The target is a Knr4/Smi1-like domain-containing protein from Paenibacillus sp. FSL H8-0548, and the starting design is a 72-residue helical minibinder. All structures and binding outcomes here are computed estimates, not measurements.

Target sequence: MSLSELLSCLNALKIRLNQSDEKVILVQMEKGDLSRKTFSFNPPADTGMIHDFFKENNWNVPEDYAQFLREHDGATLFEDPKNGGGLELLSLKHILPYINDYGYMFPDHCYPIGFYNAAILMIDSEESKKSSEYMFWQSCYDKHDEKLNLRMNFETWFDLFIVSQGSEYWLWPTFKPPL

Starting binder: MTAKELLEEFKRLYAKEGNAAHVAFELGRKYYRSGDPNDFELVARMMNLFFAARKSGRESEFVEILEEAFGQ

A model of the two together, with the target as the first chain:
């Protein structure tokens, strides 16, 4: 089948989108009505550019996240056509400017990879060298050092984000990360 | 896959796990990838019912909600 859970999930999503006339997914909103959600995917990042970017910043890039970048250098997921607001997965060119603007929120070993609902998704470079539990989340309204460990890697976070139809499932009191 | 088959698998896993969200995600991940539009639609319906149950404070009753929707 697929070589990785990430590619399997991404391919399934694209198959589902291609079955839609307008490449949308219908999501049931909290009031019970359906909303159209759209997706956009950037072109692949060059493999050499990925390597050089992370090497120059003394960061480890986990293979599952690097694999996503080789497919798409950023994306917008579950965007409302009227109101915007989808999850942005950052392209490489946006990572350093984002840190320059919000760096007071991050330890030196963390880098942002996404933005959603006034919160930042990030990878802890040092944790990614030693475990699969390297994804973190922090609201832009939180004080320094209040980041939440999601206890999962990028491909698991992405898989669950797609299955949950774009919900912030990691914030649910009953959610338990897969081990 | 049929709605009844998904329901029965849910019930089996829930009896073991005791966490409806965990089981919903496990089955969602499993069947989302099948490439079969019917499986995708069933999983999407299950997830929508789960969101409704969670919002209404009935997450602990989700197995019964799913039985009502997917039974028969």

The binder lays its second and third helices against the target. Helix 2 meets the target's helices, including Leu160, Val163 and the acidic Glu5 and Asp159. Helix 3 runs from target Arg16 and Gln19 toward Gln28, Gln165 and Trp172.

## Positions 25 and 40

Q: Binder Phe25 rests among target Leu160, Val163, Trp172 and Phe175, and binder Phe40 against target Arg16. Is F25Y with F40E a predicted improvement or a regression?

A: A regression. The variant cannot be placed reliably on the target. A hydroxyl may suit the largely nonpolar pocket poorly, but either substitution could be responsible.

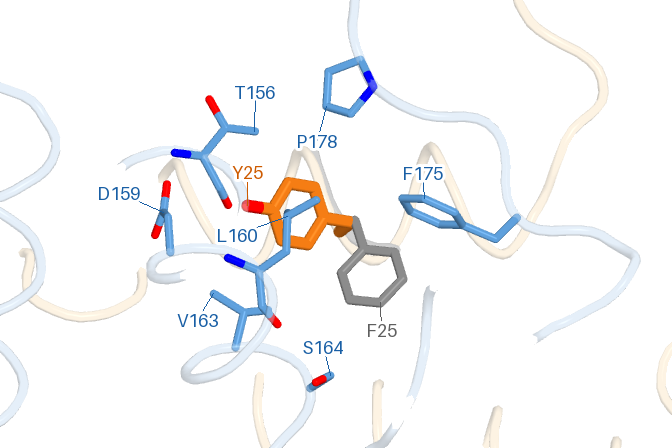
F25Y laid onto the earlier pose near target Leu160, Val163 and Phe175, with the old side chain gray, the new one orange and target residues blue. Only one of the repeated predictions is pictured each time, with dashes for its possible hydrogen bonds; only those that persist from model to model count as bonds in the text.

## Positions 51 and 52

Q: Binder Phe51 touches target Ser164, Ser167 and Trp172, while binder Ala52 has no lasting contact. Is F51K with A52K predicted to bind more tightly?

A: Yes, far more tightly, and this becomes the best design so far. Lys51 hydrogen-bonds to target Ser167 and the backbone of Gln28, Ser164 and Gln165, while Lys52 leans on Gln28. Binder Tyr32 and Asn48 also gain backbone partners. This polar edge may suit flexible side chains better than a bulky ring, though neither lysine is tested alone.

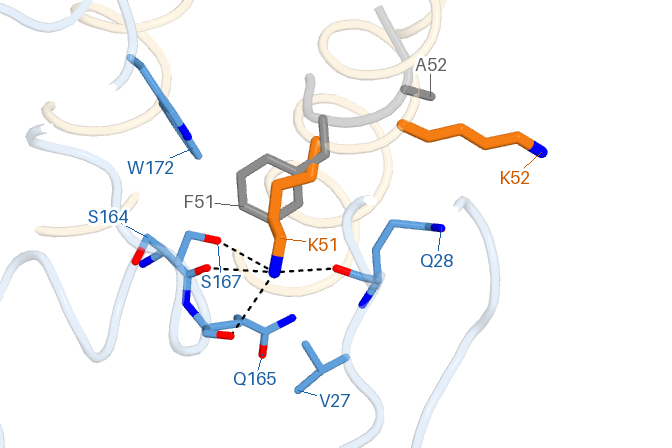
F51K and A52K beside target Gln28, Ser164, Gln165 and Ser167.

## Positions 37 and 59

Q: Binder Pro37 touches target Gln19, and binder Glu59 hydrogen-bonds to target Thr174. Does P37S with E59R make a stronger predicted partner?

A: No, a much weaker one, with no dependable pose. Arginine may be a poor replacement for a carboxylate that can accept threonine's hydrogen bond, and losing proline may loosen the start of helix 3.

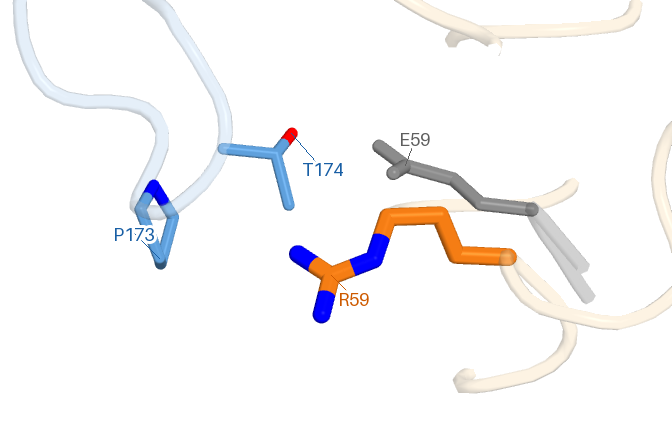
E59R near target Pro173 and Thr174.

## Positions 37 and 40

Q: Binder Pro37 and Phe40 lie against target Gln19 and Arg16, respectively. Does P37V with F40H give better computed affinity?

A: No, poorer affinity. Val37 keeps the Gln19 contact, but His40 touches target Ala12 instead of Arg16, and binder Tyr32 loses its hydrogen bonds to target Asp159. Leaving Arg16 may be part of the cost.

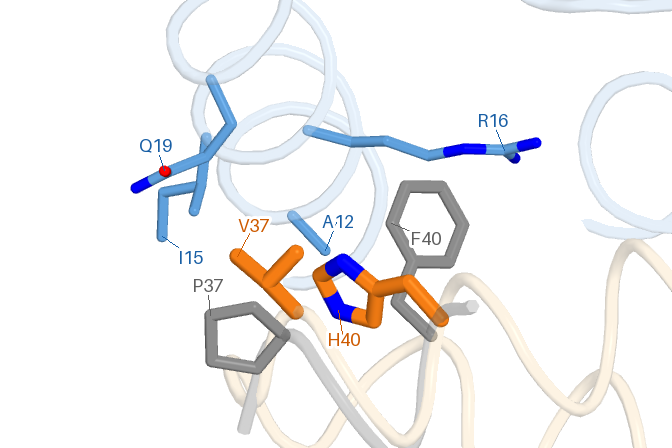
P37V and F40H beside target Ala12, Arg16 and Gln19.

## Positions 48 and 51

Q: Binder Asn48 and Lys51 hydrogen-bond around target Gln28 and Gln165. In the prediction, are N48D and K51L a help, a hindrance or neither?

A: Neither, really. Asp48 keeps only the bond to target Gln165, and Leu51 sits against Gln165 and Trp172. Nonpolar contact may offset the lost hydrogen bonds, suggesting that lysine is not essential here.

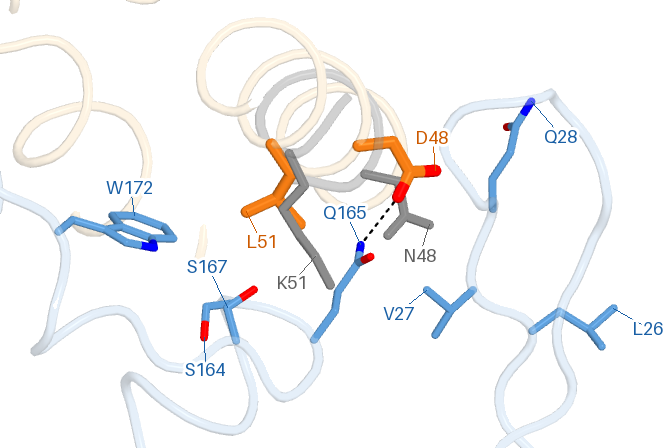
N48D and K51L near target Gln28, Gln165 and Trp172.

## Positions 52 and 54

Q: Binder Lys52 touches target Gln28, and binder Arg54 touches target Trp172. Is modelled binding better after K52H and R54P?

A: Not better; about unchanged. His52 shifts to target Glu30, and Pro54 makes no consistent contact. Proline usually strains a helix, but this one lies near the end. Binder His22 newly reaches target Lys176 and Leu179, which may compensate.

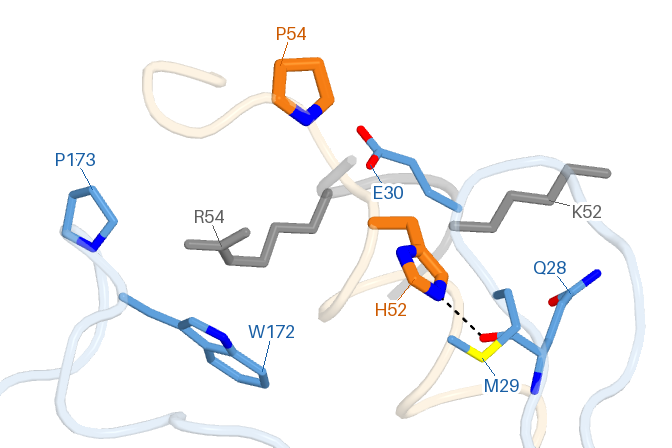
K52H and R54P near target Gln28, Glu30 and Trp172.

## Positions 29 and 40

Q: Binder Arg29 forms salt bridges with target Glu5 and Asp159, and binder Phe40 meets target Arg16. Is R29K with F40L a computed improvement or a regression?

A: A large regression. Lys29 touches only target Leu160, and Leu40 trades Arg16 for Ala12. Lysine keeps the charge yet makes neither salt bridge, so arginine's reach and forked tip probably matter.

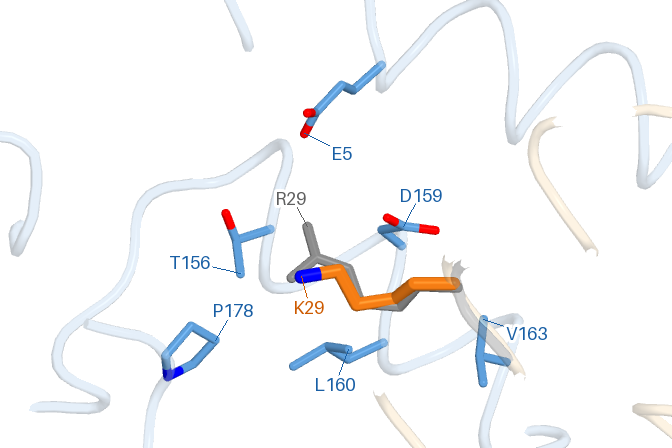
R29K near target Glu5, Asp159 and Leu160.

## Positions 29 and 51

Q: Binder Arg29 pairs with the target's acids, and binder Lys51 bonds around target Ser164 and Ser167. Should R29E with K51R bind more tightly, according to the model?

A: No; predicted binding is far weaker, and the binder adopts a different pose. Glu29 now bonds to target Tyr104, and Arg51 meets target Tyr98 and Phe115. Repulsion from Glu5 and Asp159 plausibly drives it from the original arrangement.

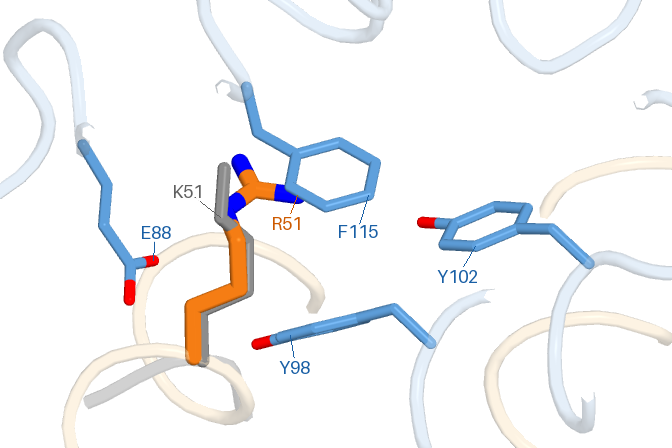
K51R near target Tyr98 and Phe115, with the old binder laid onto the new pose.

## Positions 44 and 47

Q: Binder Ala44 grazes target Gln165, and binder Met47 lies on target Val163 and Ser164. Would A44T with M47Q give a stronger predicted partner?

A: No, a far weaker one, without a trustworthy pose. Threonine may crowd a tight spot, and glutamine may cover the nonpolar Val163 less well than methionine.

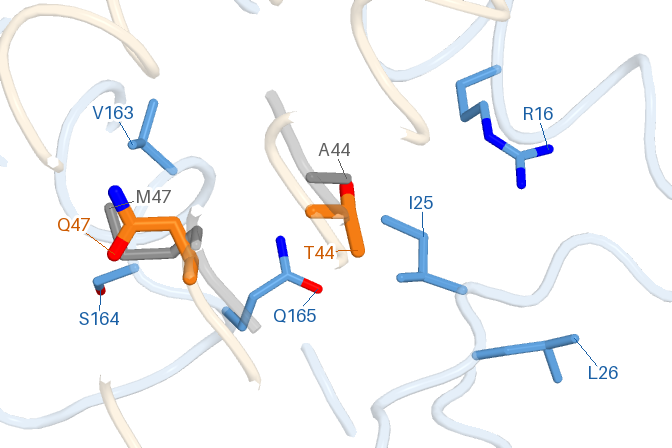
A44T and M47Q near target Val163, Ser164 and Gln165.

## Positions 32 and 59

Q: Binder Tyr32 contacts target Ala12, Ile162 and Val163 and bonds to Asp159, while binder Glu59 holds target Thr174. Does Y32R with E59A improve predicted affinity?

A: No, it is much poorer, and no convincing pose emerges. Arginine brings charge to a mostly nonpolar patch, and alanine's side chain cannot hydrogen-bond. Either could explain the drop.

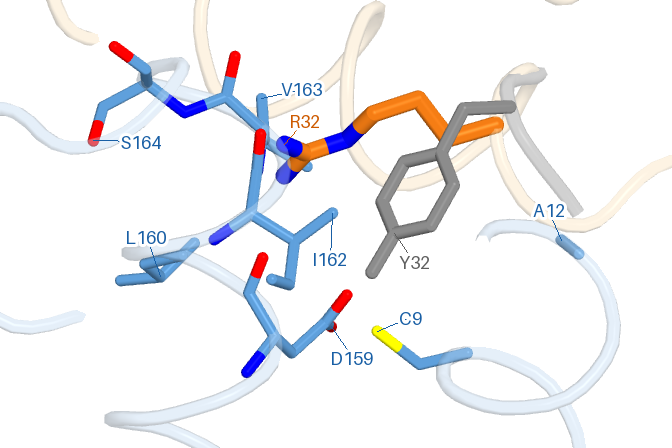
Y32R laid onto the earlier pose near target Ala12, Ile162 and Val163.

## Positions 22 and 25

Q: Binder His22 has no persistent contact, while binder Phe25 fills the target pocket around Leu160 and Trp172. What is the computed verdict on H22Q with F25L?

A: A help, making this the best design so far. Gln22 bonds to the backbone of target Lys176 and touches Phe175 and Leu179. Leu25 retains Leu160, Trp172 and Phe175, and binder Ala21 reaches Trp172. The smaller leucine may let this end settle closer, though the credit cannot be divided. Binder Tyr32 loses its bonds to target Asp159, so those appear dispensable.

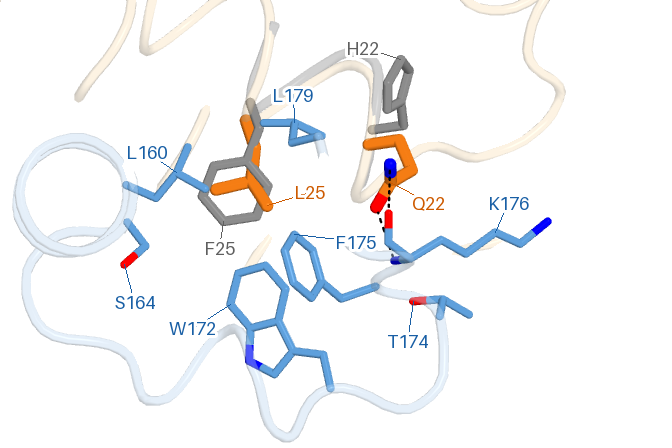
H22Q and F25L beside target Leu160, Trp172, Phe175 and Lys176.

## Positions 28 and 44

Q: Binder Gly28 just brushes target Val163, as binder Ala44 does target Arg16 and Gln165. Is predicted binding better after G28I and A44N?

A: It is far worse. Ile28 presses on Val163 and Asn44 bonds to Gln165, but binder Arg29 and Arg33 lose packing contacts. The added bulk probably props the surfaces apart.

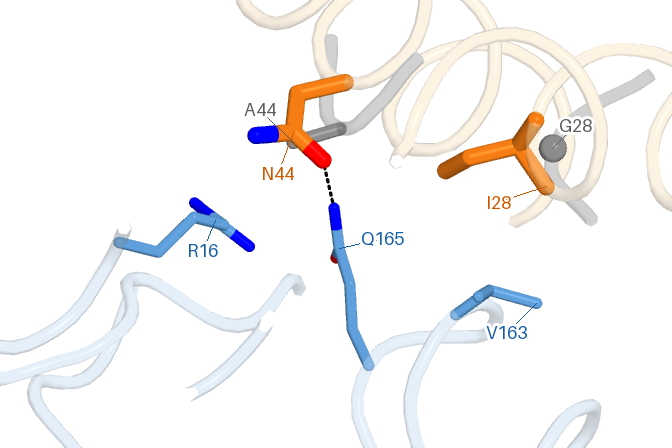
G28I and A44N near target Arg16, Val163 and Gln165.

## Positions 40 and 48

Q: Binder Phe40 covers target Ala12, Ile15 and Arg16, and binder Asn48 bonds to target Leu26, Gln28 and Gln165. Is F40Q with N48S a modelled improvement or a regression?

A: An improvement, and now the best design so far. Gln40 bonds to Ala12's backbone while staying against Arg16, a combination histidine and leucine did not make. Ser48 keeps the Gln165 bond. Binder Ala44 gains a backbone bond to Gln165 and binder Lys55 a salt bridge to target Glu30, so the pair may seat helix 3 better.

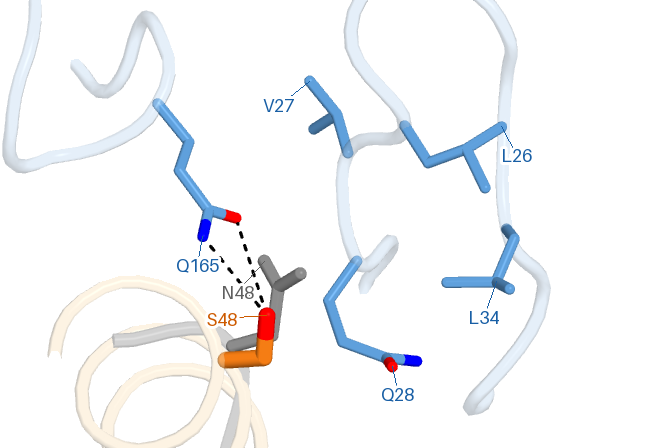
N48S near target Leu26, Gln28 and Gln165.

## Positions 48 and 51

Q: Binder Ser48 bonds to target Gln165, and binder Lys51 to target Ser164, Gln165 and Ser167. Is S48Q with K51N expected to bind more tightly?

A: No, predicted binding is essentially unchanged. Gln48 bonds to the backbone of target Leu26, and Asn51 keeps the Ser164 and Ser167 bonds. This edge seems to accept several polar arrangements.

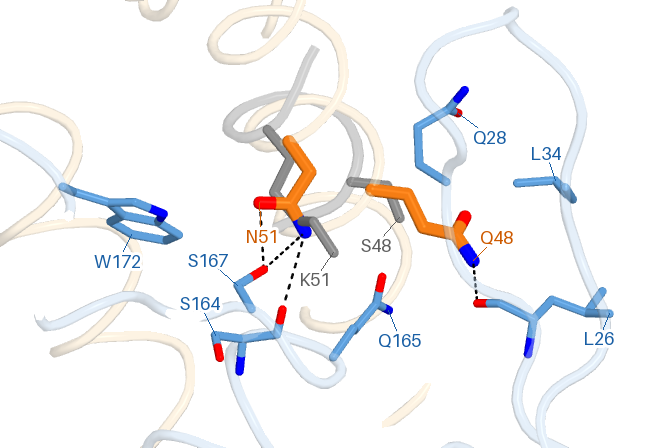
S48Q and K51N beside target Leu26, Ser164 and Ser167.

## Positions 33 and 51

Q: Binder Arg33 pairs with target Glu5 and Asp159, and binder Lys51 bonds around target Ser167. Do R33Y and K51T yield a stronger computed partner?

A: No, a much weaker one. Tyr33 touches target Cys9 and Asp159 without salt bridges, and Thr51 scarcely reaches the target. Lost charge pairing is a likely cause, though threonine also supplies neither asparagine's bonds nor leucine's packing.

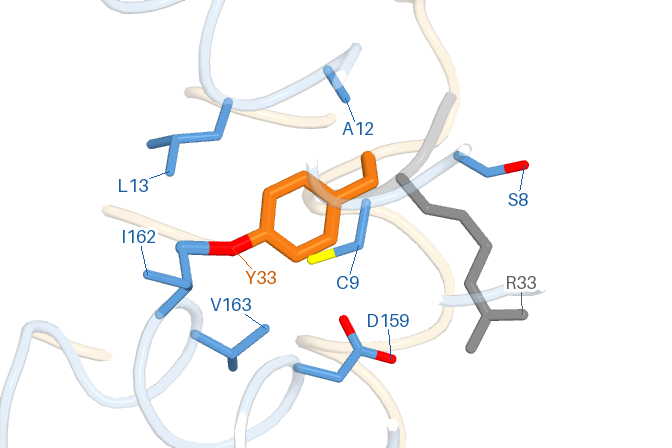
R33Y near target Ser8, Cys9 and Asp159.

## Positions 55 and 59

Q: Binder Lys55 forms a salt bridge with target Glu30, and binder Glu59 bonds to target Thr174. Does K55R with E59R give better modelled affinity?

A: No, far poorer affinity. Arg55 preserves the salt bridge, but Arg59 only skims Thr174. That points toward position 59, without isolating it.

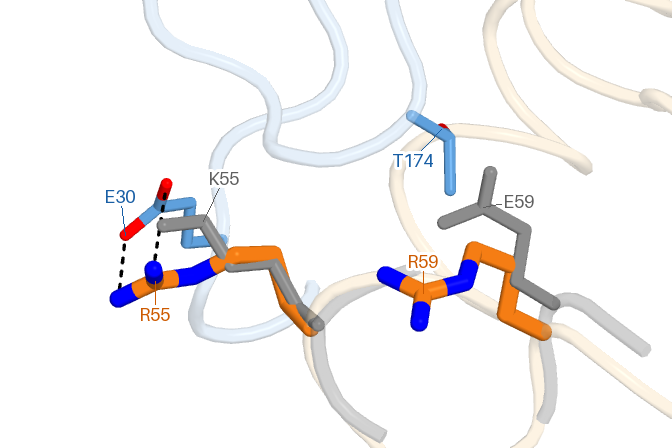
K55R and E59R near target Glu30 and Thr174.

## Positions 25 and 59

Q: Binder Leu25 touches target Leu160, Tyr169, Trp172, Phe175 and Leu179, and binder Glu59 meets target Thr174. Are L25V and E59L predicted to help, hinder or do neither?

A: They hinder greatly. Val25 reaches only Leu160 and Phe175, and Leu59 loses Thr174. Valine is probably too short for the pocket, and once again a variant lacking Glu59 fares badly.

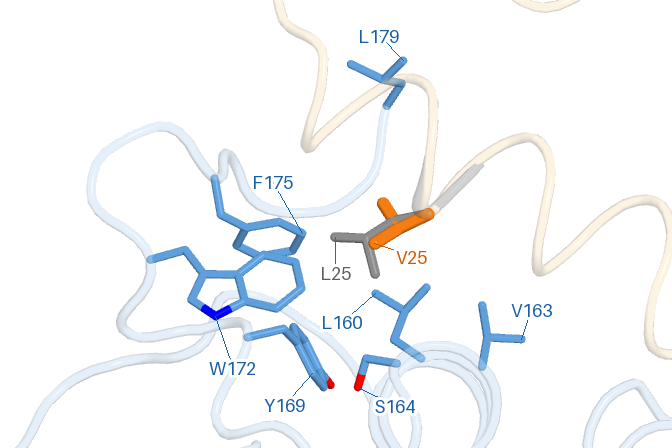
L25V among target Leu160, Tyr169, Trp172 and Phe175.

## Positions 22 and 51

Q: Binder Gln22 bonds to the backbone of target Lys176, and binder Lys51 to target Ser164, Gln165 and Ser167. Is computed binding better after Q22N and K51L?

A: Not better; much the same. Asn22 preserves the Lys176 bond, and Leu51 again rests on target Gln165 and Trp172. Either amide seems to serve at 22, and packing may stand in for hydrogen bonding at 51.

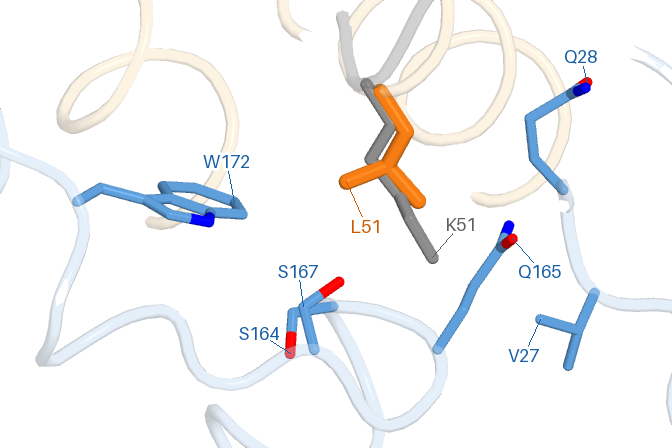
K51L beside target Gln165, Ser167 and Trp172.

## What the target wants

The overall best design carries H22Q, F25L, F40Q, N48S, F51K and A52K. It is predicted to bind far better than the start, with a confidently modelled interface.

Final binder: MTAKELLEEFKRLYAKEGNAAQVALELGRKYYRSGDPNDQELVARMMSLFKKARKSGRESEFVEILEEAFGQ

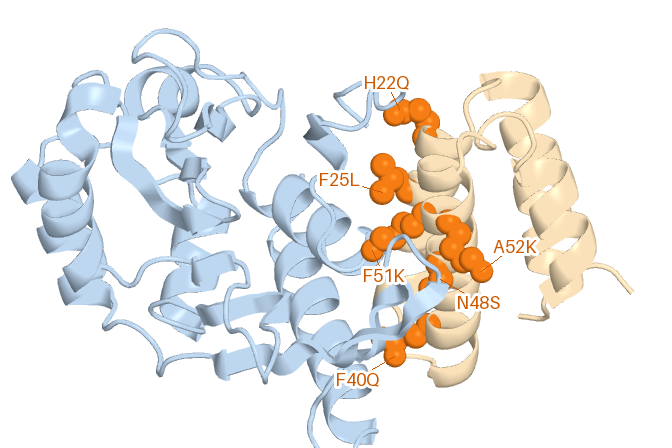
The final complex, with the target pale blue, the binder pale orange and side chains that differ from the start as orange spheres.

Because substitutions come in pairs, advice on single positions is inferred. The predictions favor nonpolar contact at the center: binder Leu25 in the target pocket of Leu160, Trp172 and Phe175, Tyr32 against target Ile162 and Val163, and Met47 on Val163. They favor arginines at binder positions 29 and 33, facing target Glu5 and Asp159, and small residues at 28 and 44, where the surfaces come close.

Around the rim, they favor an amide at binder position 22 for target Lys176's backbone, glutamine at 40 beside target Ala12 and Arg16, and glutamate at 59 for target Thr174. Binder positions 48 and 51 are more forgiving, accepting several polar residues at 48 and lysine, asparagine or leucine at 51.

The predictions argue against replacing binder Arg29, Arg33, Pro37 or Glu59, putting charge at 32 or a polar side chain at 47, using valine or tyrosine at 25, and adding bulk at 28 and 44.